Client: The target is an Actinomycetes metallopeptidase of family M24.

Target sequence: MDPALPEDDPGRWLLSCTALTKSARDSLGHVHDREHGYGSDTTRTVHVGEPTAEEREVHDVVRHAQQAGFEAVRPGVECQEIDRVSRAVITEAGYGDYFIHRAGHGIGLTTHEPPYMVEGETQILHPGMCFSIEPGIYLPGRFGVRIEDIVTVVPDGGRRHNQTSREMRIVH

Starting minibinder: NEYRDLAILLLFFFELLSEADSDEEWDEILEEVAKSDKAKSYSPDIVERVVRFFRENAEYFDFNFR

Predicted complex (target, then binder):
């Protein structure tokens, strides 16, 4: 949630809507919920008024980066590879300096726990591991986009916990 | 300006709606928040636009019951 929006620039009201979910399910049938100390995060983008071409482009880049990170998930991959592939999409689009945080974090008994999807984290992904993939681009003093899904490693890849669209929605 | 009002109210609605566990609870929360003191501090036009948005996009925000 970002309540500190510029009052005199209506085309820059791009909102990240993040929610902790009560439960998440992995490929092994386990259910994670807040009542047992497990958490889940989902972030989608809502724009107030018509987005500019740049806002749409940046959002598309982040959406593709998030998808690329997801597609890289499989047993045997290092956690840092999730960050590398997501960051490569953003960097190749010219926004690399504005992706200023790790691609994701582990989720278990707490919402934010190791391992992190970050350069230098060589821990190997195994089935059952749960973590976020949440690349973002933040243009200082202008706007930012982050798209987040929680993913569980499964024997043949990854599985998203949330199936909702990652496309931007517009409030008119 | 109206965009500021829409953004603030939208985020307020979303914070409460994100707790919903079913379509029925989503609708109940939406009705209750629309009648809240916070929402009533905004023009009826602003409230109606926010309500319409969440009503039309309930599936987009189906974070808790999927």

Consultant: Every structure and binding outcome here is a prediction, with no measured affinity behind it.

Client: The first candidate is L11I. The binder's Leu11, in helix 1, touches the target's Met1 and Leu15. What happens?

Consultant: The score is essentially unchanged, so Leu11 stays. Isoleucine loses Met1 but keeps target Leu15, suggesting that either hydrophobic shape serves here.

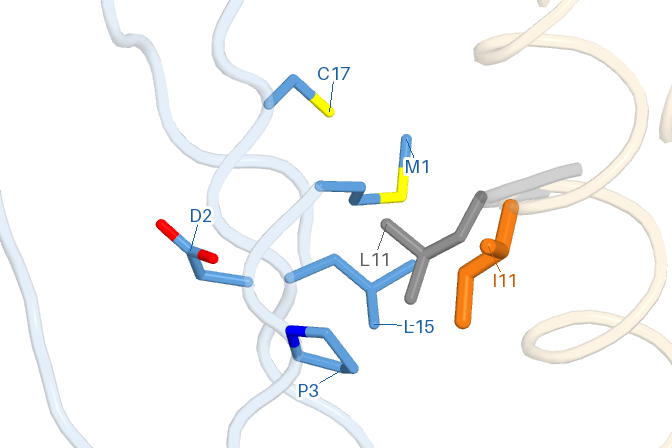
L11I beside target Met1 and Leu15, with the old side chain gray, the new one orange and target residues blue. Here and below, any dashes link polar atoms that lie close in one sampled model; the text goes by what most predictions agree on, which may be fewer bonds.

Client: What about F65N? The binder's Phe65 sits in a loop without any lasting target contact.

Consultant: It is predicted to strengthen binding and becomes the best design so far. Asn65 hydrogen-bonds to the backbone of target His161, so a polar amide probably finds a partner that the ring could not use.

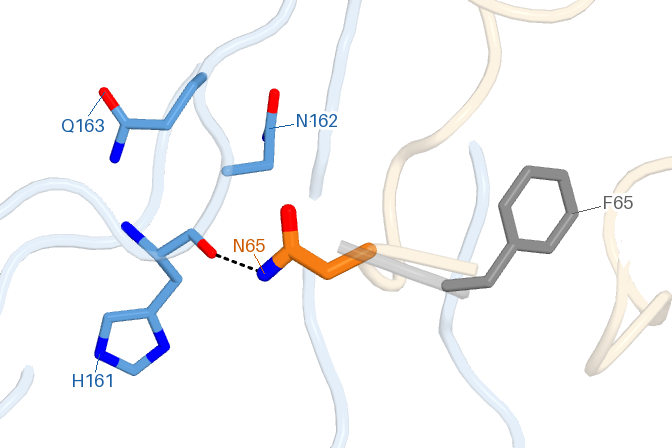
F65N near target His161, Asn162 and Gln163.

Client: Next come L11K and Y60E together. Binder Leu11 touches target Leu15. Binder Tyr60, in helix 4, rests against target Arg44, Ser165 and Arg169 and hydrogen-bonds to the backbone of Thr45 and Glu167.

Consultant: The pair badly underperforms in silico and is dropped. No reliable binding arrangement emerges. Losing the well-connected tyrosine is a plausible cause, but this candidate cannot separate the two mutations.

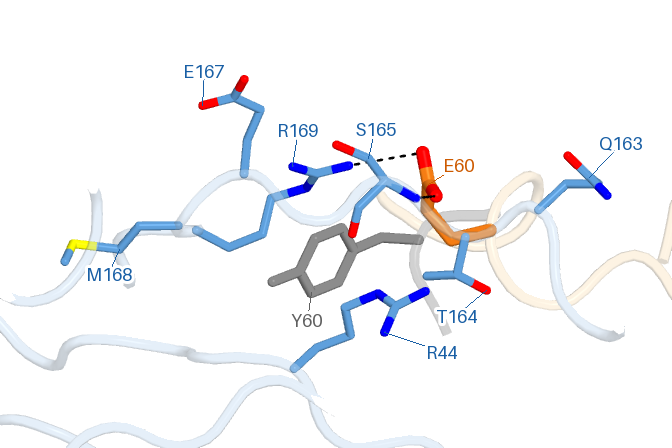
Y60E with target Arg44, Ser165, Glu167 and Arg169.

Client: And F63I with N65Y? The binder's loop residue Phe63 lies against target Ala19, Thr42 and Arg44, while Asn65 bonds to target His161.

Consultant: This candidate is far inferior by the score, and neither mutation is kept. The binder shifts, Ile63 finds no stable contact, and Tyr65 only grazes His161. Either the lost ring or the lost hydrogen bond could be responsible.

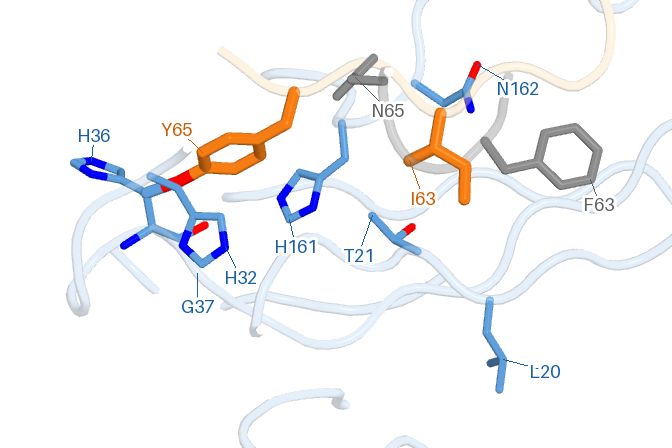
F63I and N65Y near target Thr21, His161 and Asn162, with the old binder laid onto the new pose.

Client: How does Y60S fare? It replaces the tyrosine lying against target Arg44, Ser165 and Arg169.

Consultant: It is predicted to weaken binding greatly, so Tyr60 stays. Serine touches and hydrogen-bonds to Arg169, but loses the other contacts, including both backbone bonds. A hydroxyl apparently needs the ring's reach and surface to do this job.

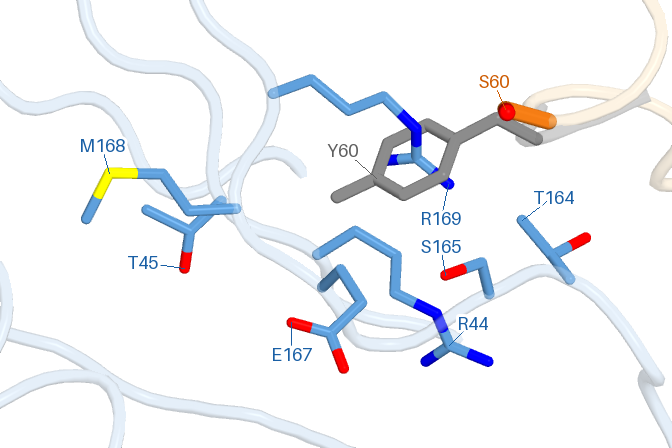
Y60S with target Arg44, Thr45, Glu167 and Arg169.

Client: What about L11K with S18L? In helix 1, binder Leu11 touches target Leu15, and binder Ser18 just brushes target Ala19.

Consultant: Together they outperform the best design so far in silico, and both carry forward. Lys11 still touches Leu15, probably through the hydrocarbon part of its side chain, and Leu18 makes fuller contact with Ala19. That hydrophobic contact may help, though neither mutation can be credited alone.

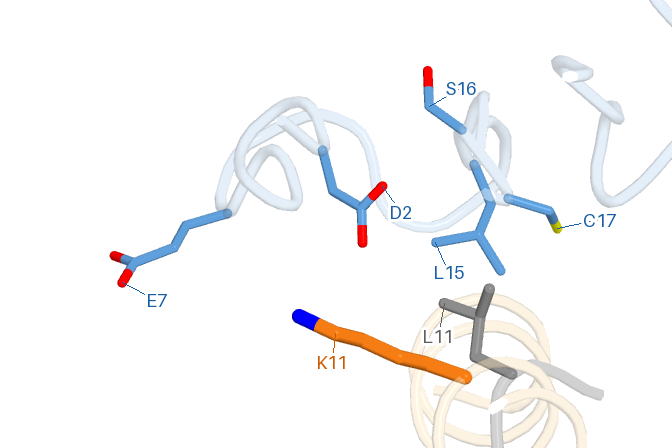
L11K near target Asp2, Glu7 and Leu15.

Client: Then E19S? The binder's Glu19 makes only glancing contact with target Lys22.

Consultant: The predicted effect is negligible, and Glu19 stays. Serine has no lasting target contact, which suggests that the acid contributes little at this edge.

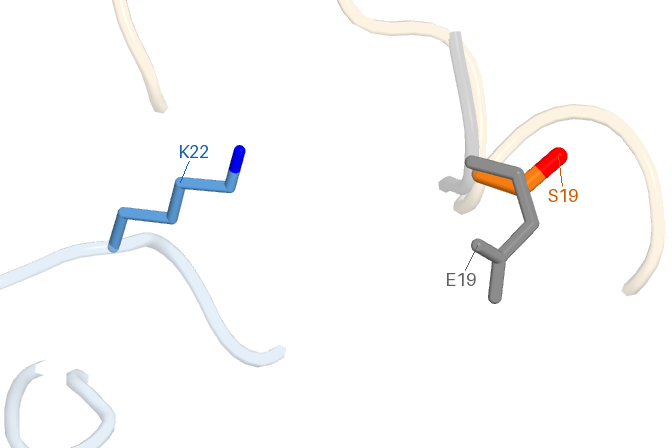
E19S beside target Lys22.

Client: What does L17Y do? The binder's Leu17, in helix 1, has no regular target partner.

Consultant: It is expected to hurt considerably and is dropped. Tyr17 has no partner either, but binder Phe61 loses target Cys17, and binder Phe63 loses target Ala19 and Thr42. The bulkier ring may disturb the binder's own packing and displace those side chains.

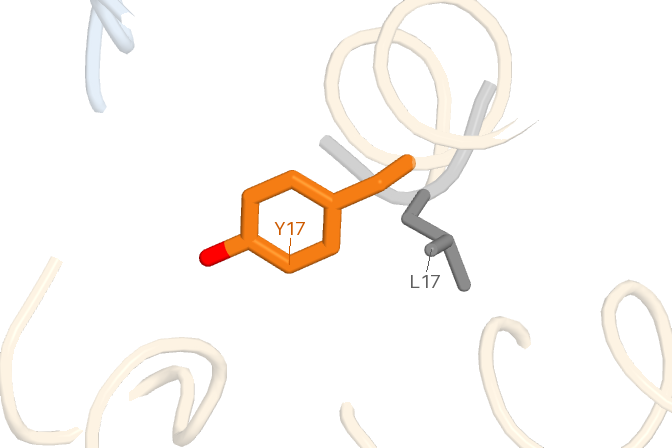
L17Y, with no target residue close enough to be drawn.

Client: And Y60E alone? Binder Tyr60 currently touches target Arg44, Ser165 and Arg169 and bonds to the Glu167 backbone.

Consultant: By the score it is far inferior, so it is discarded. The model gives no dependable complex. An acid might seem suited to two arginines, but it evidently cannot replace a ring that lies against them. This mutation could account for the earlier loss alongside L11K.

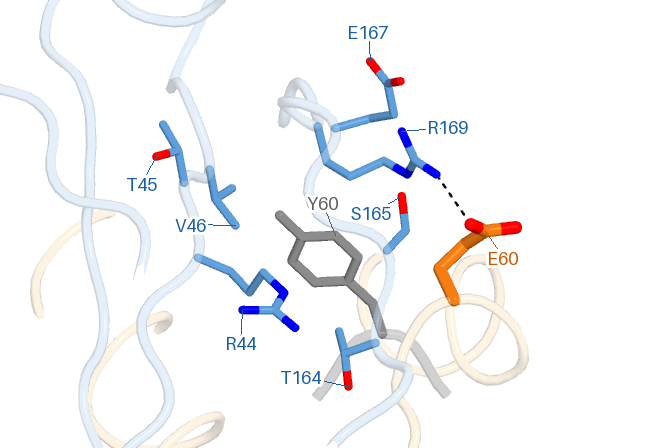
Y60E among target Arg44, Ser165, Glu167 and Arg169.

Client: How about L6A? The binder's Leu6, in helix 1, sits against target Val48.

Consultant: A large weakening of binding is predicted, and Leu6 stays. Alanine still touches Val48, while binder Tyr3 loses target Gly49. A methyl group probably covers too little of this hydrophobic strand.

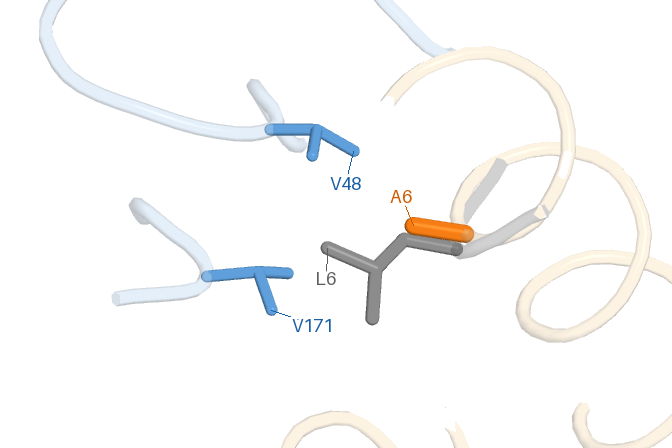
L6A with target Val48 and Val171.

Client: What if Y3K accompanies L17Y? Binder Tyr3 spans target Pro10, Gly11, Trp13, Val48 and Gly49, whereas Leu17 has no steady partner.

Consultant: The combination underperforms heavily in silico and is not kept. Lys3 retains only Val48, and Tyr17 again finds no partner. Binder Tyr60, Phe61 and Phe63 each lose a contact. Since L17Y alone causes a large drop, this says little about Y3K.

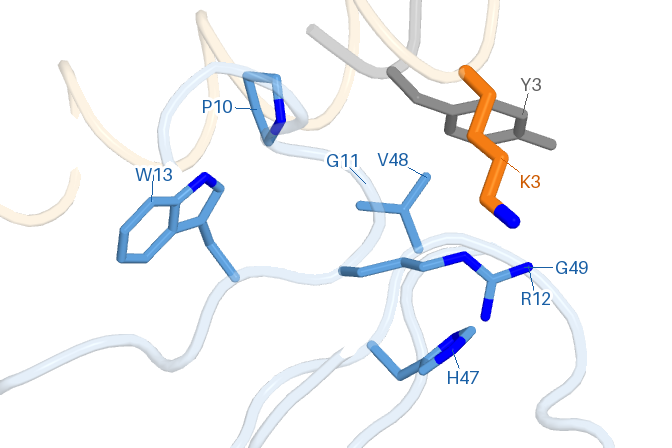
Y3K near target Pro10, Trp13, Val48 and Gly49.

Client: And N1Y with F61I? The binder's terminal Asn1 touches target Pro10, and Phe61, in helix 4, touches target Cys17.

Consultant: These are expected to hurt badly, and both are dropped. The binder's placement becomes too uncertain to read contacts from. Losing the ring beside Tyr60 may matter, but the blame cannot be assigned.

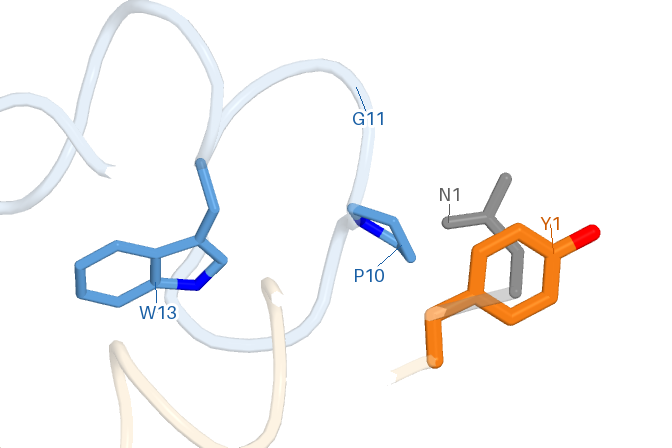
N1Y near target Pro10, Gly11 and Trp13.

Client: What of F14M with F63Y? Binder Phe14 meets target Cys17 and Thr18, and binder Phe63 meets target Ala19, Thr42 and Arg44.

Consultant: Binding is predicted to weaken sharply, so both phenylalanines stay. Neither replacement holds a target contact. Methionine lacks the flat face, and tyrosine adds a hydroxyl that may not fit. Either could explain the loss.

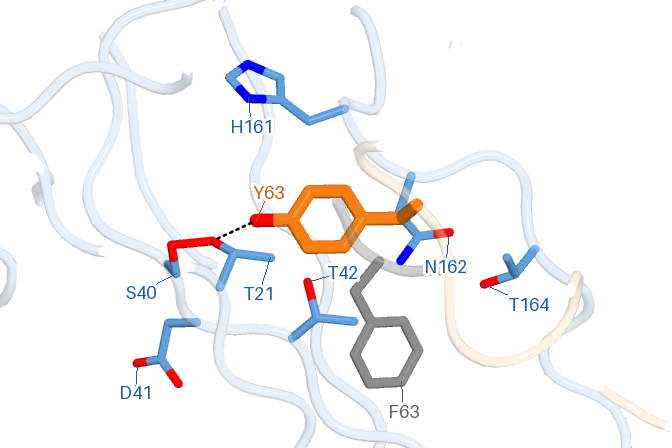
F63Y near target Thr21, Thr42 and Thr164.

Client: Next is N57E. The binder's Asn57, in helix 4, hydrogen-bonds to target Arg169.

Consultant: It is greatly inferior by the score and is set aside. No trustworthy bound structure results, despite the possibility of a salt bridge. Perhaps the site needs the shorter, neutral amide, but there are no contacts to confirm that.

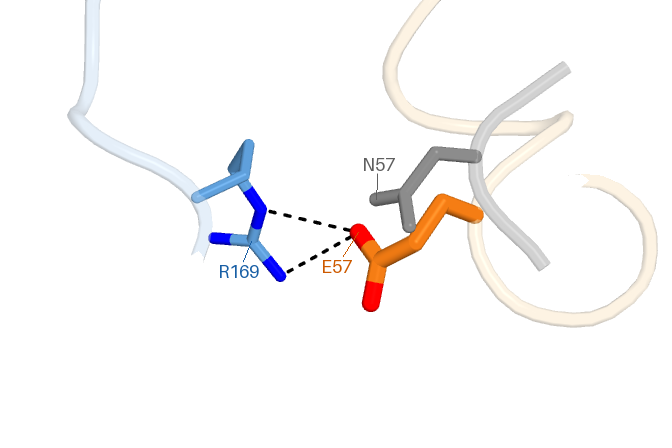
N57E beside target Arg169.

Client: And F53I? Binder Phe53, also in helix 4, covers target Val46, Arg169 and Val171.

Consultant: It underperforms in silico, though less severely than N57E, and Phe53 stays. Isoleucine reaches only Val171, and binder Arg49 loses its hydrogen bond to the backbone of target His172. The broad ring seems to bridge neighboring strands in a way isoleucine cannot.

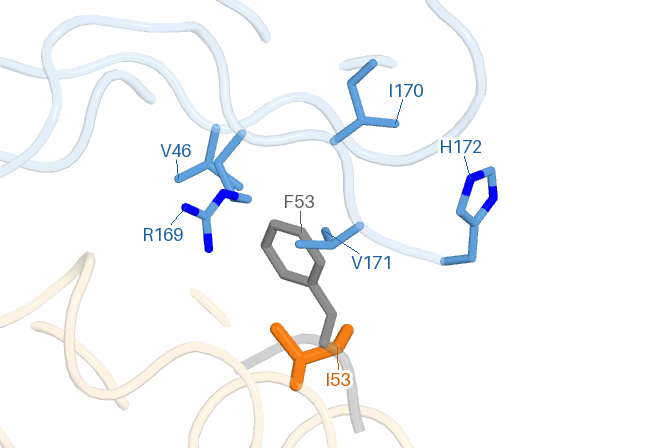
F53I with target Val46, Arg169, Val171 and His172.

Client: What about Y60D, at the tyrosine contacting target Arg44, Ser165, Glu167 and Arg169?

Consultant: Aspartate is expected to hurt greatly and is dropped. As with glutamate, no credible complex forms in the model. All three replacements suggest that polarity or charge cannot make up for the missing ring.

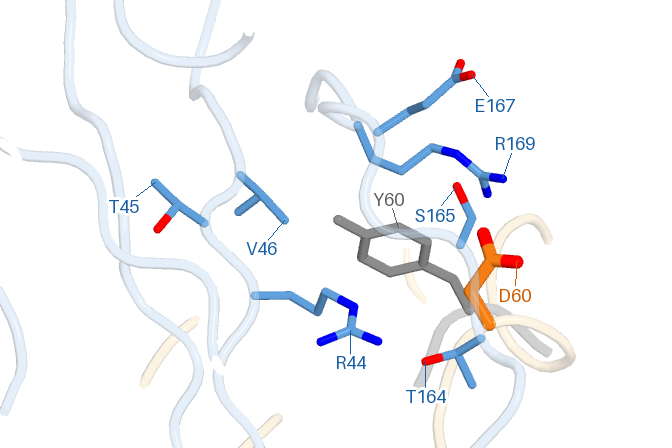
Y60D near target Arg44, Glu167 and Arg169, with the variant laid onto the earlier design's pose.

Client: How do F14T and E25A fare together? Binder Phe14 touches target Cys17 and Thr18, while Glu25, in helix 2, has no stable target contact.

Consultant: They are predicted to weaken binding substantially, and neither is kept. Thr14 retains only Cys17, and Ala25 has no partner. Binder Tyr3, Arg4 and Phe61 also lose contacts. The missing ring is the likelier cause, although an effect of E25A remains possible.

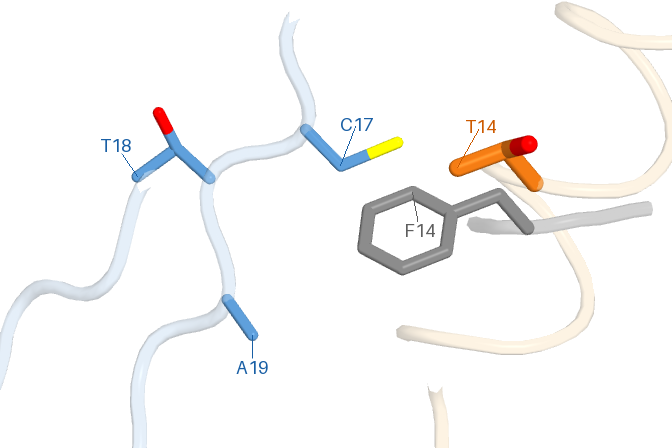
F14T beside target Cys17, Thr18 and Ala19.

Client: And Y3K with A7E? Binder Tyr3 spans target Pro10, Gly11, Trp13, Val48 and Gly49, and binder Ala7 touches target Trp13.

Consultant: This pair is superior by the score, and both mutations are kept. Lys3 and Glu7 each touch target Val48, binder Phe63 gains target Thr164, and binder Arg4 loses Trp13. The contacts do not readily explain the gain. One helical turn apart, the opposite charges might stabilize the binder's helix, but neither mutation is tested alone.

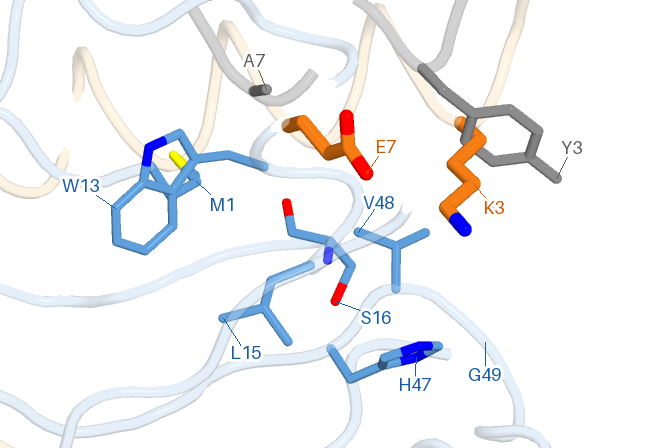
Y3K and A7E near target Trp13, Leu15 and Val48.

Client: Which design is best overall?

Consultant: That one, carrying Y3K, A7E, L11K, S18L and F65N. It is far superior to the start by the score, and its interface is predicted with confidence.

Final sequence: NEKRDLEILLKFFFELLLEADSDEEWDEILEEVAKSDKAKSYSPDIVERVVRFFRENAEYFDFNNR

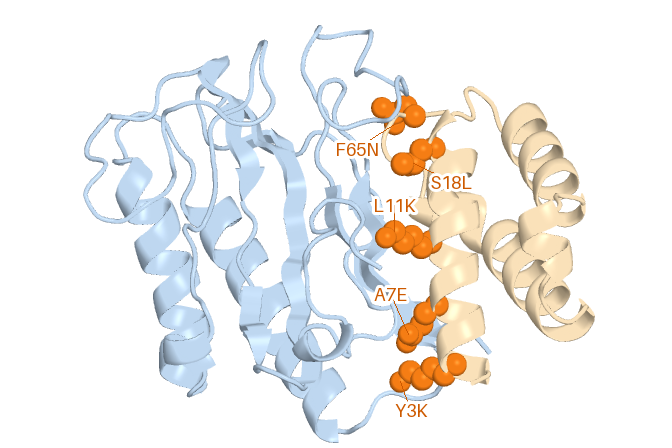
The whole final complex, with the target pale blue, the binder pale orange and side chains that differ from the start as orange spheres.

Client: What does this target want from a binder?

Consultant: The predictions favor large hydrophobic side chains across its strands, with well-placed hydrogen bonds around them. In helix 4, that means Tyr60 against target Arg44, Ser165 and Arg169, bonding to the Thr45 and Glu167 backbone. It also means Phe53 over target Val46, Ile170 and Val171, and a neutral Asn57 bonding to Arg169. In helix 1, a full-sized Leu6 suits target Val48.

The binder's Phe14, Phe61 and Phe63 look worth keeping, against target Ala19, Val46 and the Thr42 region respectively, though each is only replaced alongside another mutation. Asparagine is favored at binder position 65, although its hydrogen bond is not evident in the final model. Positions 11 and 19 are more tolerant, and charges at 3 and 7 are favored as a pair.

The predictions argue against shrinking Leu6, Phe53 or Tyr60, putting tyrosine at 17, or placing acids at 57 or 60 simply because the target offers arginines nearby.